# Antibody variants against a YopX domain protein

The target was a YopX protein domain-containing protein: MKGDYVKLSEILIGYEKGMYKDGDVFLYQNDTSMQAMLQFGDLVWRDDQVAVSCKNISRDIWAYKERLKNPARYSS

The starting antibody Fv, numbered sequentially along each chain, was: VH: QVQLVQSGAEVKKPGASVKVSCKASGYTFTYYGIHWVRQAPGQGLEWMGRIFPINDDTKYAPRLQDRVTMTRDTSTSTVYMELSSLRSEDTAVYYCAREGDFSLDYWGQGTTVTVSS VL: DVVMTQSPLSLPVTLGQPASISCKSSQSVQDSFGDNYLNWFQQRPGQSPRRLIYWASDRASGVPDRFSGSGSGTDFTLKISRVEAEDVGVYYCMQNHQYPHTFGQGTRLEIK

The two are predicted to dock like this:
Amino acid sequence: MKGDYVKLSEILIGYEKGMYKDGDVFLYQNDTSMQAMLQFGDLVWRDDQVAVSCKNISRDIWAYKERLKNPARYSS
Amino acid sequence: QVQLVQSGAEVKKPGASVKVSCKASGYTFTYYGIHWVRQAPGQGLEWMGRIFPINDDTKYAPRLQDRVTMTRDTSTSTVYMELSSLRSEDTAVYYCAREGDFSLDYWGQGTTVTVSS
Amino acid sequence: DVVMTQSPLSLPVTLGQPASISCKSSQSVQDSFGDNYLNWFQQRPGQSPRRLIYWASDRASGVPDRFSGSGSGTDFTLKISRVEAEDVGVYYCMQNHQYPHTFGQGTRLEIK
């Protein structure tokens, strides 16, 4: 749901359980320049497609922004 | 139901400090940021900063960053804003507000701080 | 800092007539993916601010559908389709795209 706040661990577990899907976008600490998207089960930064570090899975907050309908289509 | 209840009005002398509290209820306290916004008499709104209670991460307005400190107590679901070296231009109503849906969705009732010599 | 400029600063309106408030930013409040981080708040006399609009055009829960937001980039508008007596107050735009977050100076809406 747009505006939901979650930890990185909850994003990863939610993907495994089907709550989150490829194309789901999250903001790191509500920083609009730091947006990540689920792509093939990995969370990657939208601007360069580099995988998000898993060094802090529980202490930082992420905000659910939206679900893109076709993530491969928007990433080209 | 989400509520933000702030501490009572304060009267201070220039050079003193003030600490305003904001007690949250009706939601999971650690999952939402708390912002502080002030309003001088007859004036508009000024963003002061915000804290994420989950990890104590703070951002302050550059104009205030050397005088403002935001803290939280997760055991009481309370955020604090402390403003030091008070000046007459710090006279204002101080609001806390919760960050939800990428906006400030719930606001406290406001705390009047008066700085006079 | 992103400067938010509202016009008009004072807006007398006849009951039942439309009202329109402009908000312009000194820098774009649109992210690189096209989303606009622009909010509208209402402050009734003697009350705390109340959220009306976020993401430029999304109406907050409990806000009547006579309120609408539009615009992108640097140019935004709040419209009230038919002003009611309860709409009296000051309206603020706010950008939350960049730190520090900044407000417009406010538009005071009054009934003629």

All structures here were computed rather than measured, so every effect on binding is a prediction.

Trial 1. VH p.Tyr31Val replaced a ring that lay against target Tyr5 and Lys7 and hydrogen-bonded to Glu10, while VH p.Glu99Leu replaced a residue bonded to target Asn30 and, through its backbone, Tyr5. The pair was predicted to be very harmful. No reliable pose emerged, perhaps because neither hydrocarbon side chain could supply the old hydrogen bonds.

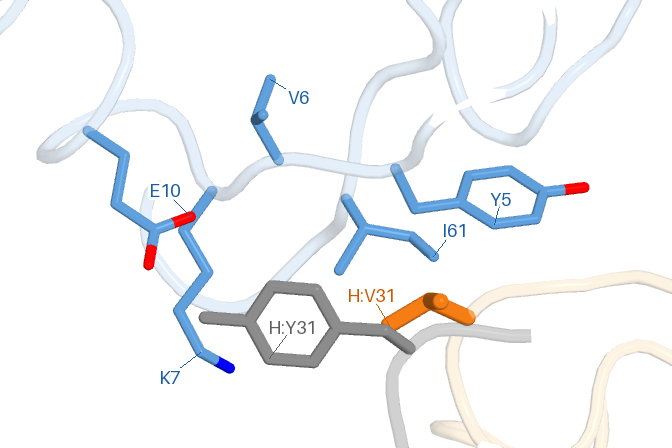
VH p.Tyr31Val is shown with the old side chain gray, the new one orange, and target residues, including Tyr5, Lys7 and Glu10, blue. Dashes in these pictures mark polar contacts in a single prediction; the text follows the consensus of the predictions, so the two can differ.

Trial 2. VH p.Gly100Phe and VH p.Asp101Glu enlarged two CDR-H3 residues that grazed target Tyr5, the aspartate also brushing Lys2 and Gly3. These swaps were predicted to be harmful. The binding geometry was uncertain, but the added bulk may have crowded the loop or changed its shape.

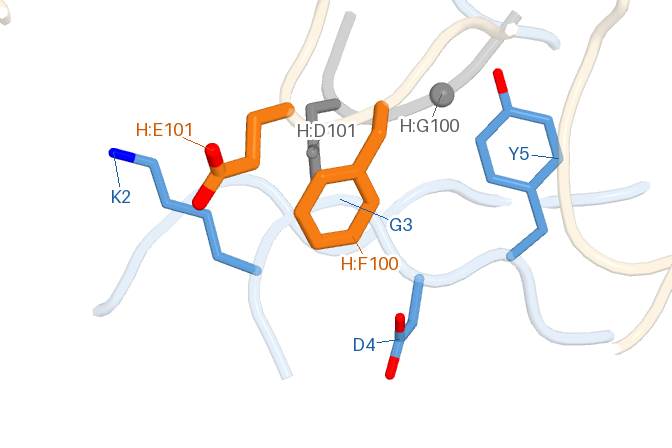
VH p.Gly100Phe and p.Asp101Glu appear with target Lys2, Gly3, Asp4 and Tyr5.

Trial 3. VH p.Tyr31Glu changed the ring beside target Tyr5, Lys7 and Glu10, and VL p.Phe33Gln changed one resting on target Gln35 and Arg46. The predicted effect was strongly harmful. The model gave no dependable pose; the loss of two aromatic surfaces and repulsion from target Glu10 were plausible causes.

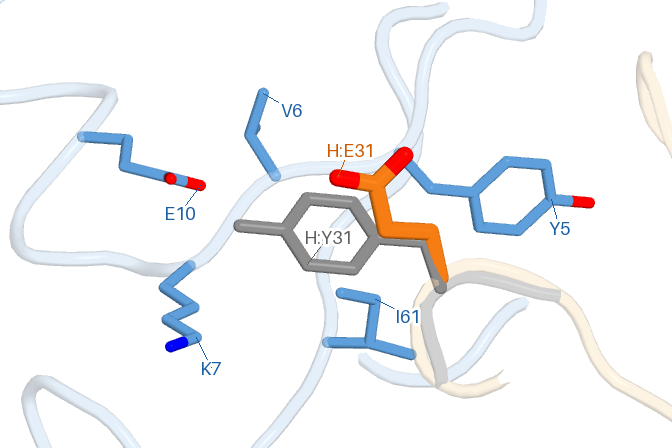
VH p.Tyr31Glu is overlaid on the earlier pose, near target Tyr5, Lys7 and Glu10.

Trial 4. VH p.Ile54Phe altered a contact with target Lys7 and Ile61, while VL p.His97Tyr replaced a hydrogen-bond partner of target Thr32. Together they were predicted to be very harmful. The antibody could not be placed reliably, and either larger side chain might have been a poor fit.

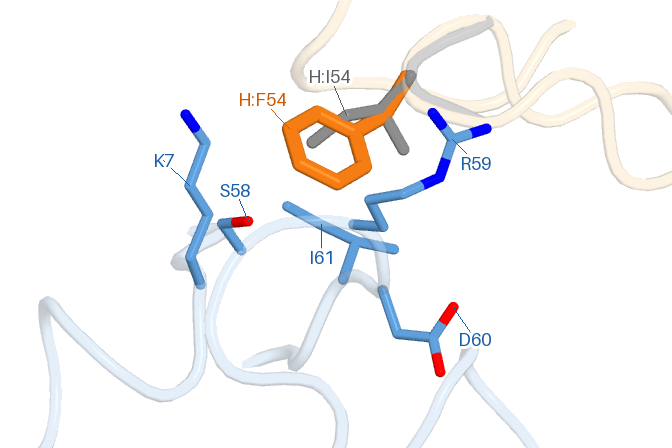
VH p.Ile54Phe is superimposed on the earlier pose, with target Lys7, Arg59 and Ile61.

Trial 5. VH p.Asn55Asp put a charge on a residue that hydrogen-bonded to target Asp60 and the Arg59 backbone. VL p.Phe33Tyr added a hydroxyl to the ring on target Gln35 and Arg46. This combination was predicted to be severely harmful. With no trustworthy pose, the cause was uncertain, though a carboxylate beside target Asp60 would face repulsion and lack the amide's ability to donate hydrogen bonds.

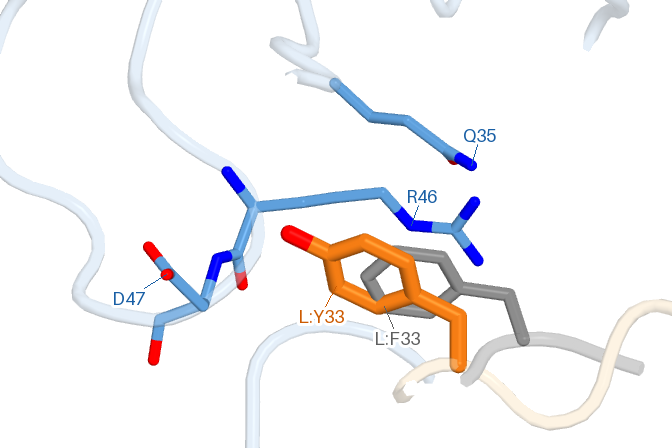
VL p.Phe33Tyr is shown beside target Gln35, Arg46 and Asp47.

Trial 6. VH p.Asp57Ile changed a residue just reaching target Gln29, and VL p.Phe33Pro removed the aromatic contact with target Gln35 and Arg46. The swaps were predicted to be highly harmful. The pose was unresolved. Proline may have distorted CDR-L1, or isoleucine may have suited its polar surroundings poorly.

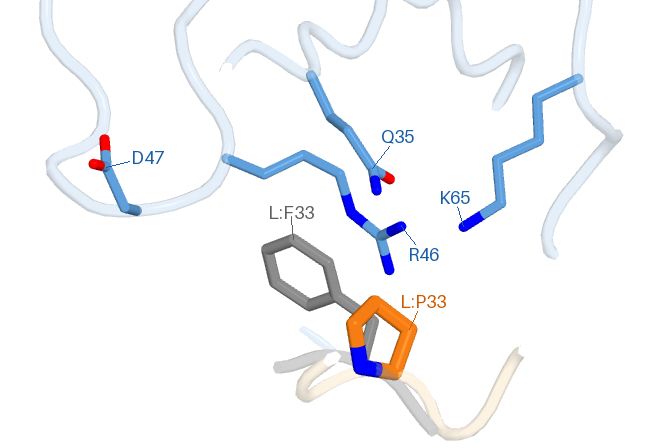
VL p.Phe33Pro is laid over the earlier pose, near target Gln35, Arg46 and Lys65.

Trial 7. VH p.Glu99Asp shortened the acid contacting target Tyr5 and Asn30, alongside VL p.Phe33Tyr at target Gln35 and Arg46. The pair was predicted to be helpful, and this variant became the current lead. VH Asp99 kept the old contacts and added a hydrogen bond to target Tyr5, while VL Tyr33 preserved the ring's packing. Nearby, VH Phe102 gained a backbone hydrogen bond to target Tyr5. The shorter acid probably fitted better, although neither swap was tested alone. The result also pointed to VH p.Asn55Asp as the likelier problem in trial 5.

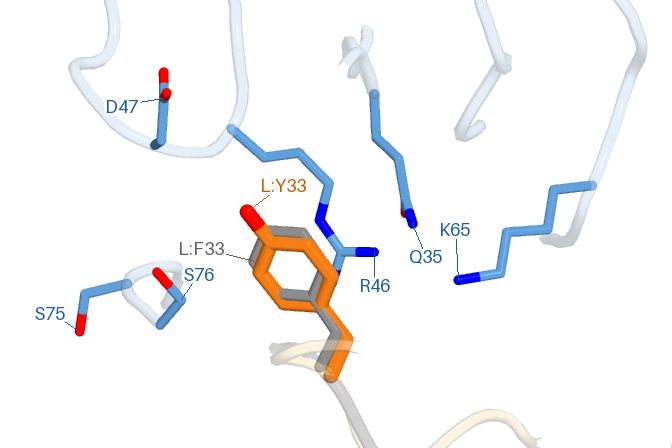
VL p.Phe33Tyr appears among target residues including Gln35, Arg46, Asp47 and Lys65.

Trial 8. VH p.Thr30Tyr and VL p.Asn96Val changed residues in only glancing contact with target Ile61 and Thr32, respectively. Predicted to be helpful together, both entered the current lead. VH Tyr30 made no consistent target contact, and VL Val96 still only skimmed target Thr32. Elsewhere, VH Phe52 gained packing on target Tyr5 and Ile61, but VH Asn55 lost its bond to target Asp60, and VH Phe102 its contacts with target Tyr5 and Leu27. These exchanges did not clearly explain the gain.

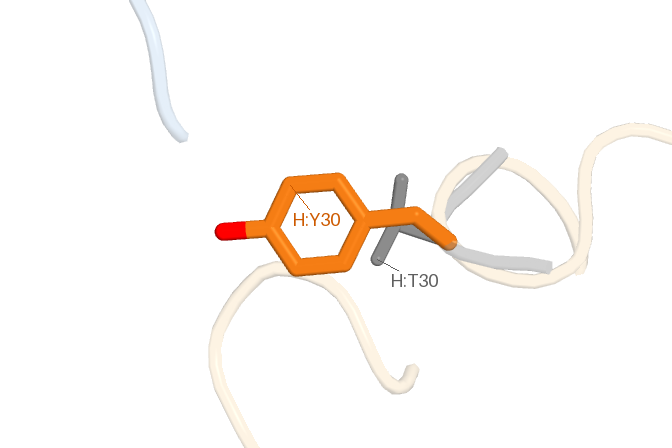
VH p.Thr30Tyr is shown with no target residue close enough to draw.

Trial 9. VH p.Tyr32Asp removed a ring lying on target Tyr5, and VL p.Tyr37Asn removed one that touched target Thr32 and now hydrogen-bonded to Lys65. The prediction was that this would be very harmful. No convincing pose remained, possibly because short polar side chains could match neither the reach nor the surface of tyrosine.

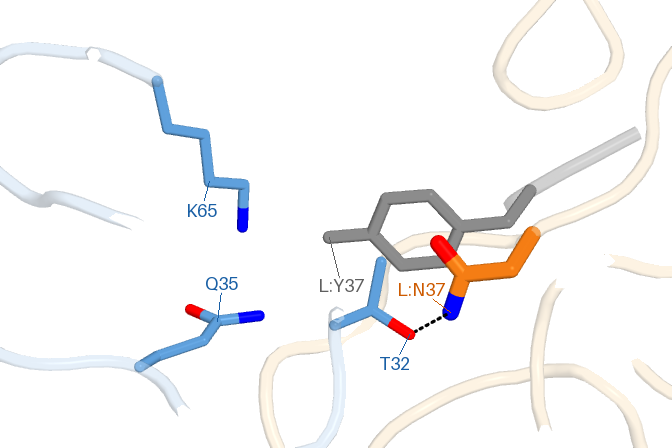
VL p.Tyr37Asn is drawn with target Thr32, Gln35 and Lys65.

Trial 10. VH p.Phe102Met replaced the ring against target Lys2, Gly3 and Lys65, while VH p.Ser103Thr changed a marginal contact with target Asn30. The swaps were predicted to be strongly harmful. The antibody shifted: VH Met102 lay against target Leu27, Asn30 and Thr32, VH Thr103 had no lasting contact, and VH Tyr31 lost its packing on target Tyr5, Lys7 and Ile61. The rigid phenyl ring may have helped hold the original orientation.

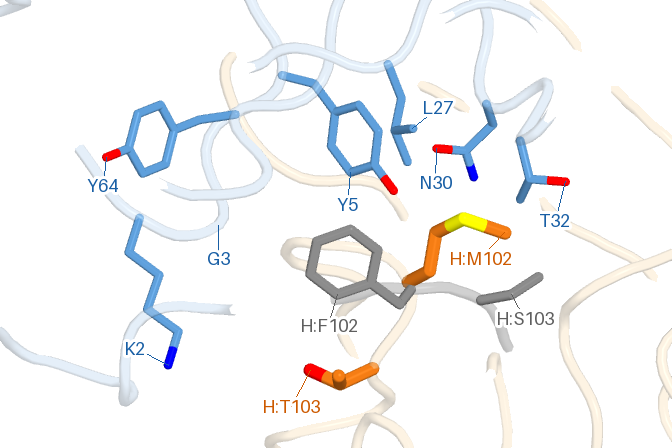
VH p.Phe102Met and p.Ser103Thr appear with target residues including Lys2, Tyr5, Leu27 and Asn30.

Trial 11. VH p.Asp99Asn neutralized the acid bonded to target Tyr5 and Asn30, and VL p.Tyr37Asp replaced the ring contacting target Thr32 and Lys65. This pairing was predicted to be very harmful. The model settled on no clear pose. The amide may have been a weaker hydrogen-bond acceptor, and the new aspartate too short to reach target Lys65.

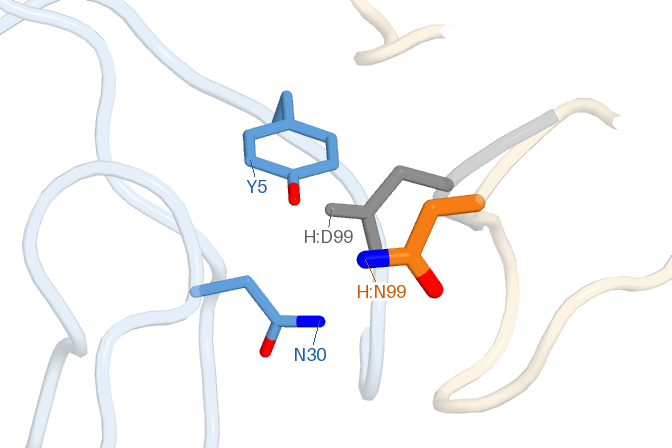
VH p.Asp99Asn is overlaid on the earlier pose, beside target Tyr5 and Asn30.

Trial 12. VH p.Ile54Glu introduced an acid where isoleucine nestled against target Lys7, Arg59 and Ile61. VL p.Tyr99Phe trimmed a residue that brushed target Gln29 and Asp31. The result was predicted to be harmful. VH Glu54 formed a salt bridge with target Lys7 and a backbone hydrogen bond to Arg59 but no longer packed against Ile61, while VL Phe99 only grazed target Asp31. Target Tyr5 also lost packing from VH Phe52 and a hydrogen bond from VH Asp99. The new charge pair apparently could not repay these losses.

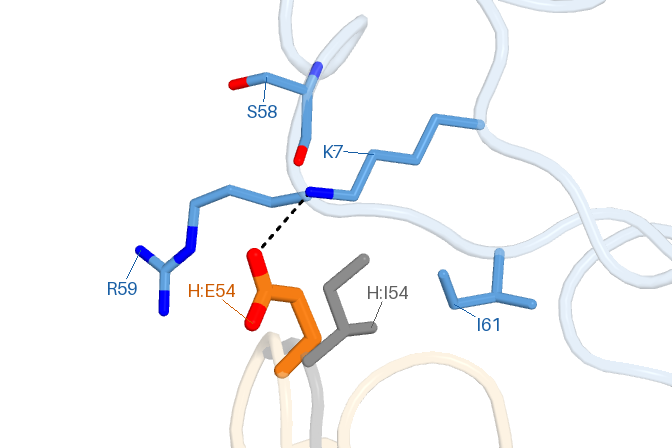
VH p.Ile54Glu is shown with target Lys7, Ser58, Arg59 and Ile61.

Trial 13. VH p.Tyr31Glu replaced a ring now spanning target Tyr5, Val6, Lys7, Glu10 and Ile61, and VH p.Asp99Val replaced the hydrogen-bond partner of target Tyr5 and Asn30. Their joint effect was predicted to be severely harmful. No reliable pose was found. As in trial 1, both an aromatic surface and a carboxylate's bonds were probably missed, but their shares could not be separated.

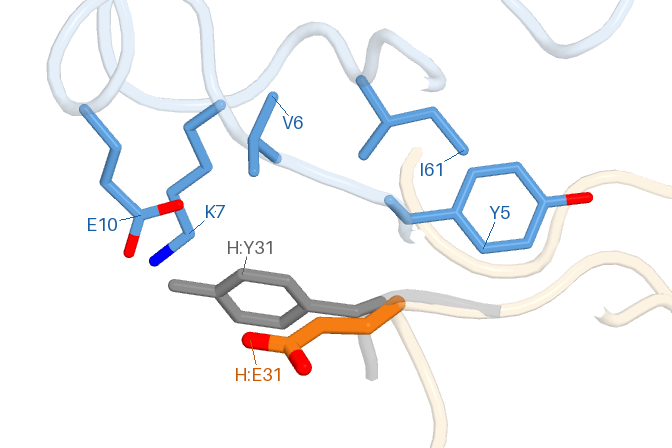
VH p.Tyr31Glu appears beside target Tyr5, Val6, Lys7, Glu10 and Ile61.

Trial 14. VH p.Phe52Val shrank a residue covering target Tyr5, Gln29 and Ile61, while VH p.Asn55Ile removed an amide bonded to target Gln29 and the Arg59 backbone. These swaps were predicted to be highly harmful. In a shifted pose, VH Val52 still met target Tyr5 and Ile61, and VH Ile55 met target Lys7 and Ile61. However, VH Tyr31 lost its packing on target Tyr5 and Lys7 and its bond to Glu10, suggesting that CDR-H2 had helped position the neighboring loop.

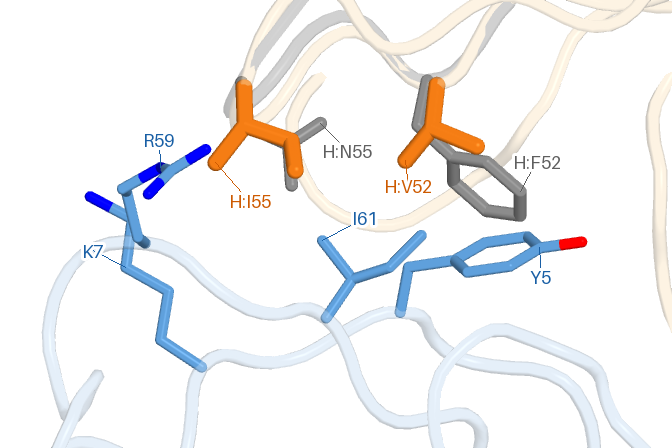
VH p.Phe52Val and p.Asn55Ile are shown near target Tyr5, Lys7, Arg59 and Ile61, with the old binder laid onto the new pose.

Trial 15. VH p.Asp101Asn neutralized a residue lightly touching target Lys2 and Gly3, and VL p.Val96Asn restored the starting residue where valine grazed target Thr32. The pair was predicted to be helpful and joined the current lead. VH Asn101 made a backbone-to-backbone hydrogen bond with target Gly3, while VL Asn96 only skimmed target Asn30 and Thr32. VH Asn55 gained a bond to target Tyr28, and VH Phe102 gained packing on target Leu27 and a backbone bond to Asn30, although VH Asp99 lost its backbone bond to target Tyr5. CDR-H3 may have seated better, but neither swap could take sole credit.

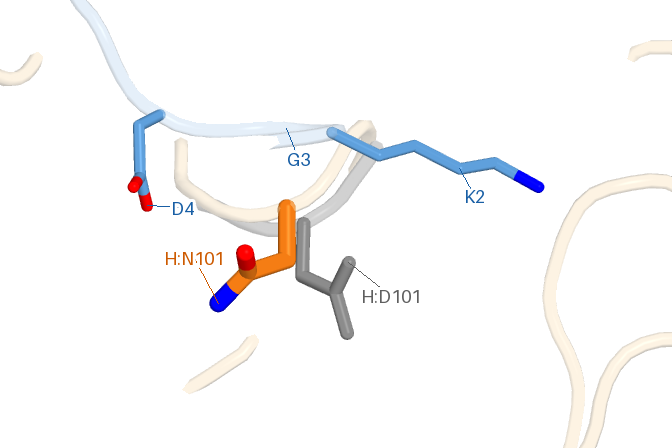
VH p.Asp101Asn is drawn with target Lys2, Gly3 and Asp4.

The best design overall came from trial 15 and was predicted to be far better than the start. It carried VH p.Thr30Tyr, p.Glu99Asp and p.Asp101Asn, plus VL p.Phe33Tyr.

Its sequence was: VH: QVQLVQSGAEVKKPGASVKVSCKASGYTFYYYGIHWVRQAPGQGLEWMGRIFPINDDTKYAPRLQDRVTMTRDTSTSTVYMELSSLRSEDTAVYYCARDGNFSLDYWGQGTTVTVSS VL: DVVMTQSPLSLPVTLGQPASISCKSSQSVQDSYGDNYLNWFQQRPGQSPRRLIYWASDRASGVPDRFSGSGSGTDFTLKISRVEAEDVGVYYCMQNHQYPHTFGQGTRLEIK

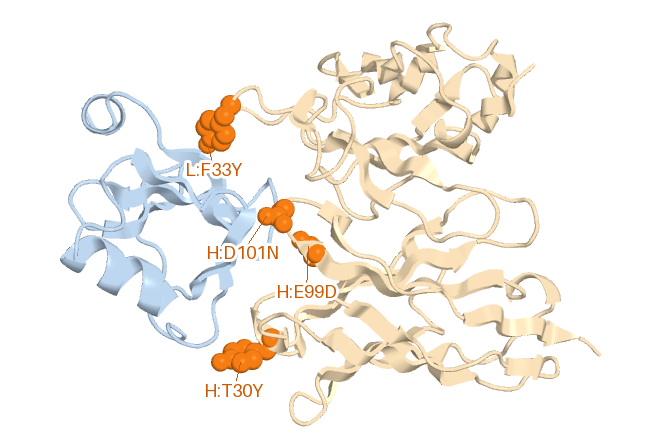
The whole final complex shows the target in pale blue, the binder in pale orange, and side chains differing from the start as orange spheres.

The predictions favored aromatic packing around target Tyr5, Lys7 and Ile61, supplied by VH Tyr31, Tyr32 and Phe52, with the hydrophobic VH Ile54 alongside. In the final model, VH Tyr30 also reached target Lys7. Compact polar residues were preferred for hydrogen bonding: a neutral amide at VH 55, a short acid at VH 99 facing target Tyr5 and Asn30, and asparagine at VH 101 beside target Gly3.

The favored designs also kept rings at VH 102 and VL 37, around target Lys65, and at VL 33, against target Gln35 and Arg46, with VL His97 bonding to target Thr32. VL Asp31, Asp35, Trp55 and Asp58 engaged target Lys2 or Lys65, though they were never varied.

Because swaps came in pairs, each single-position preference remained an inference. On that footing, the predictions argued against removing interface rings, adding bulk at VH 54 or 100, placing acids at VH 31, 54 or 55, or making VH 55 or 99 hydrophobic.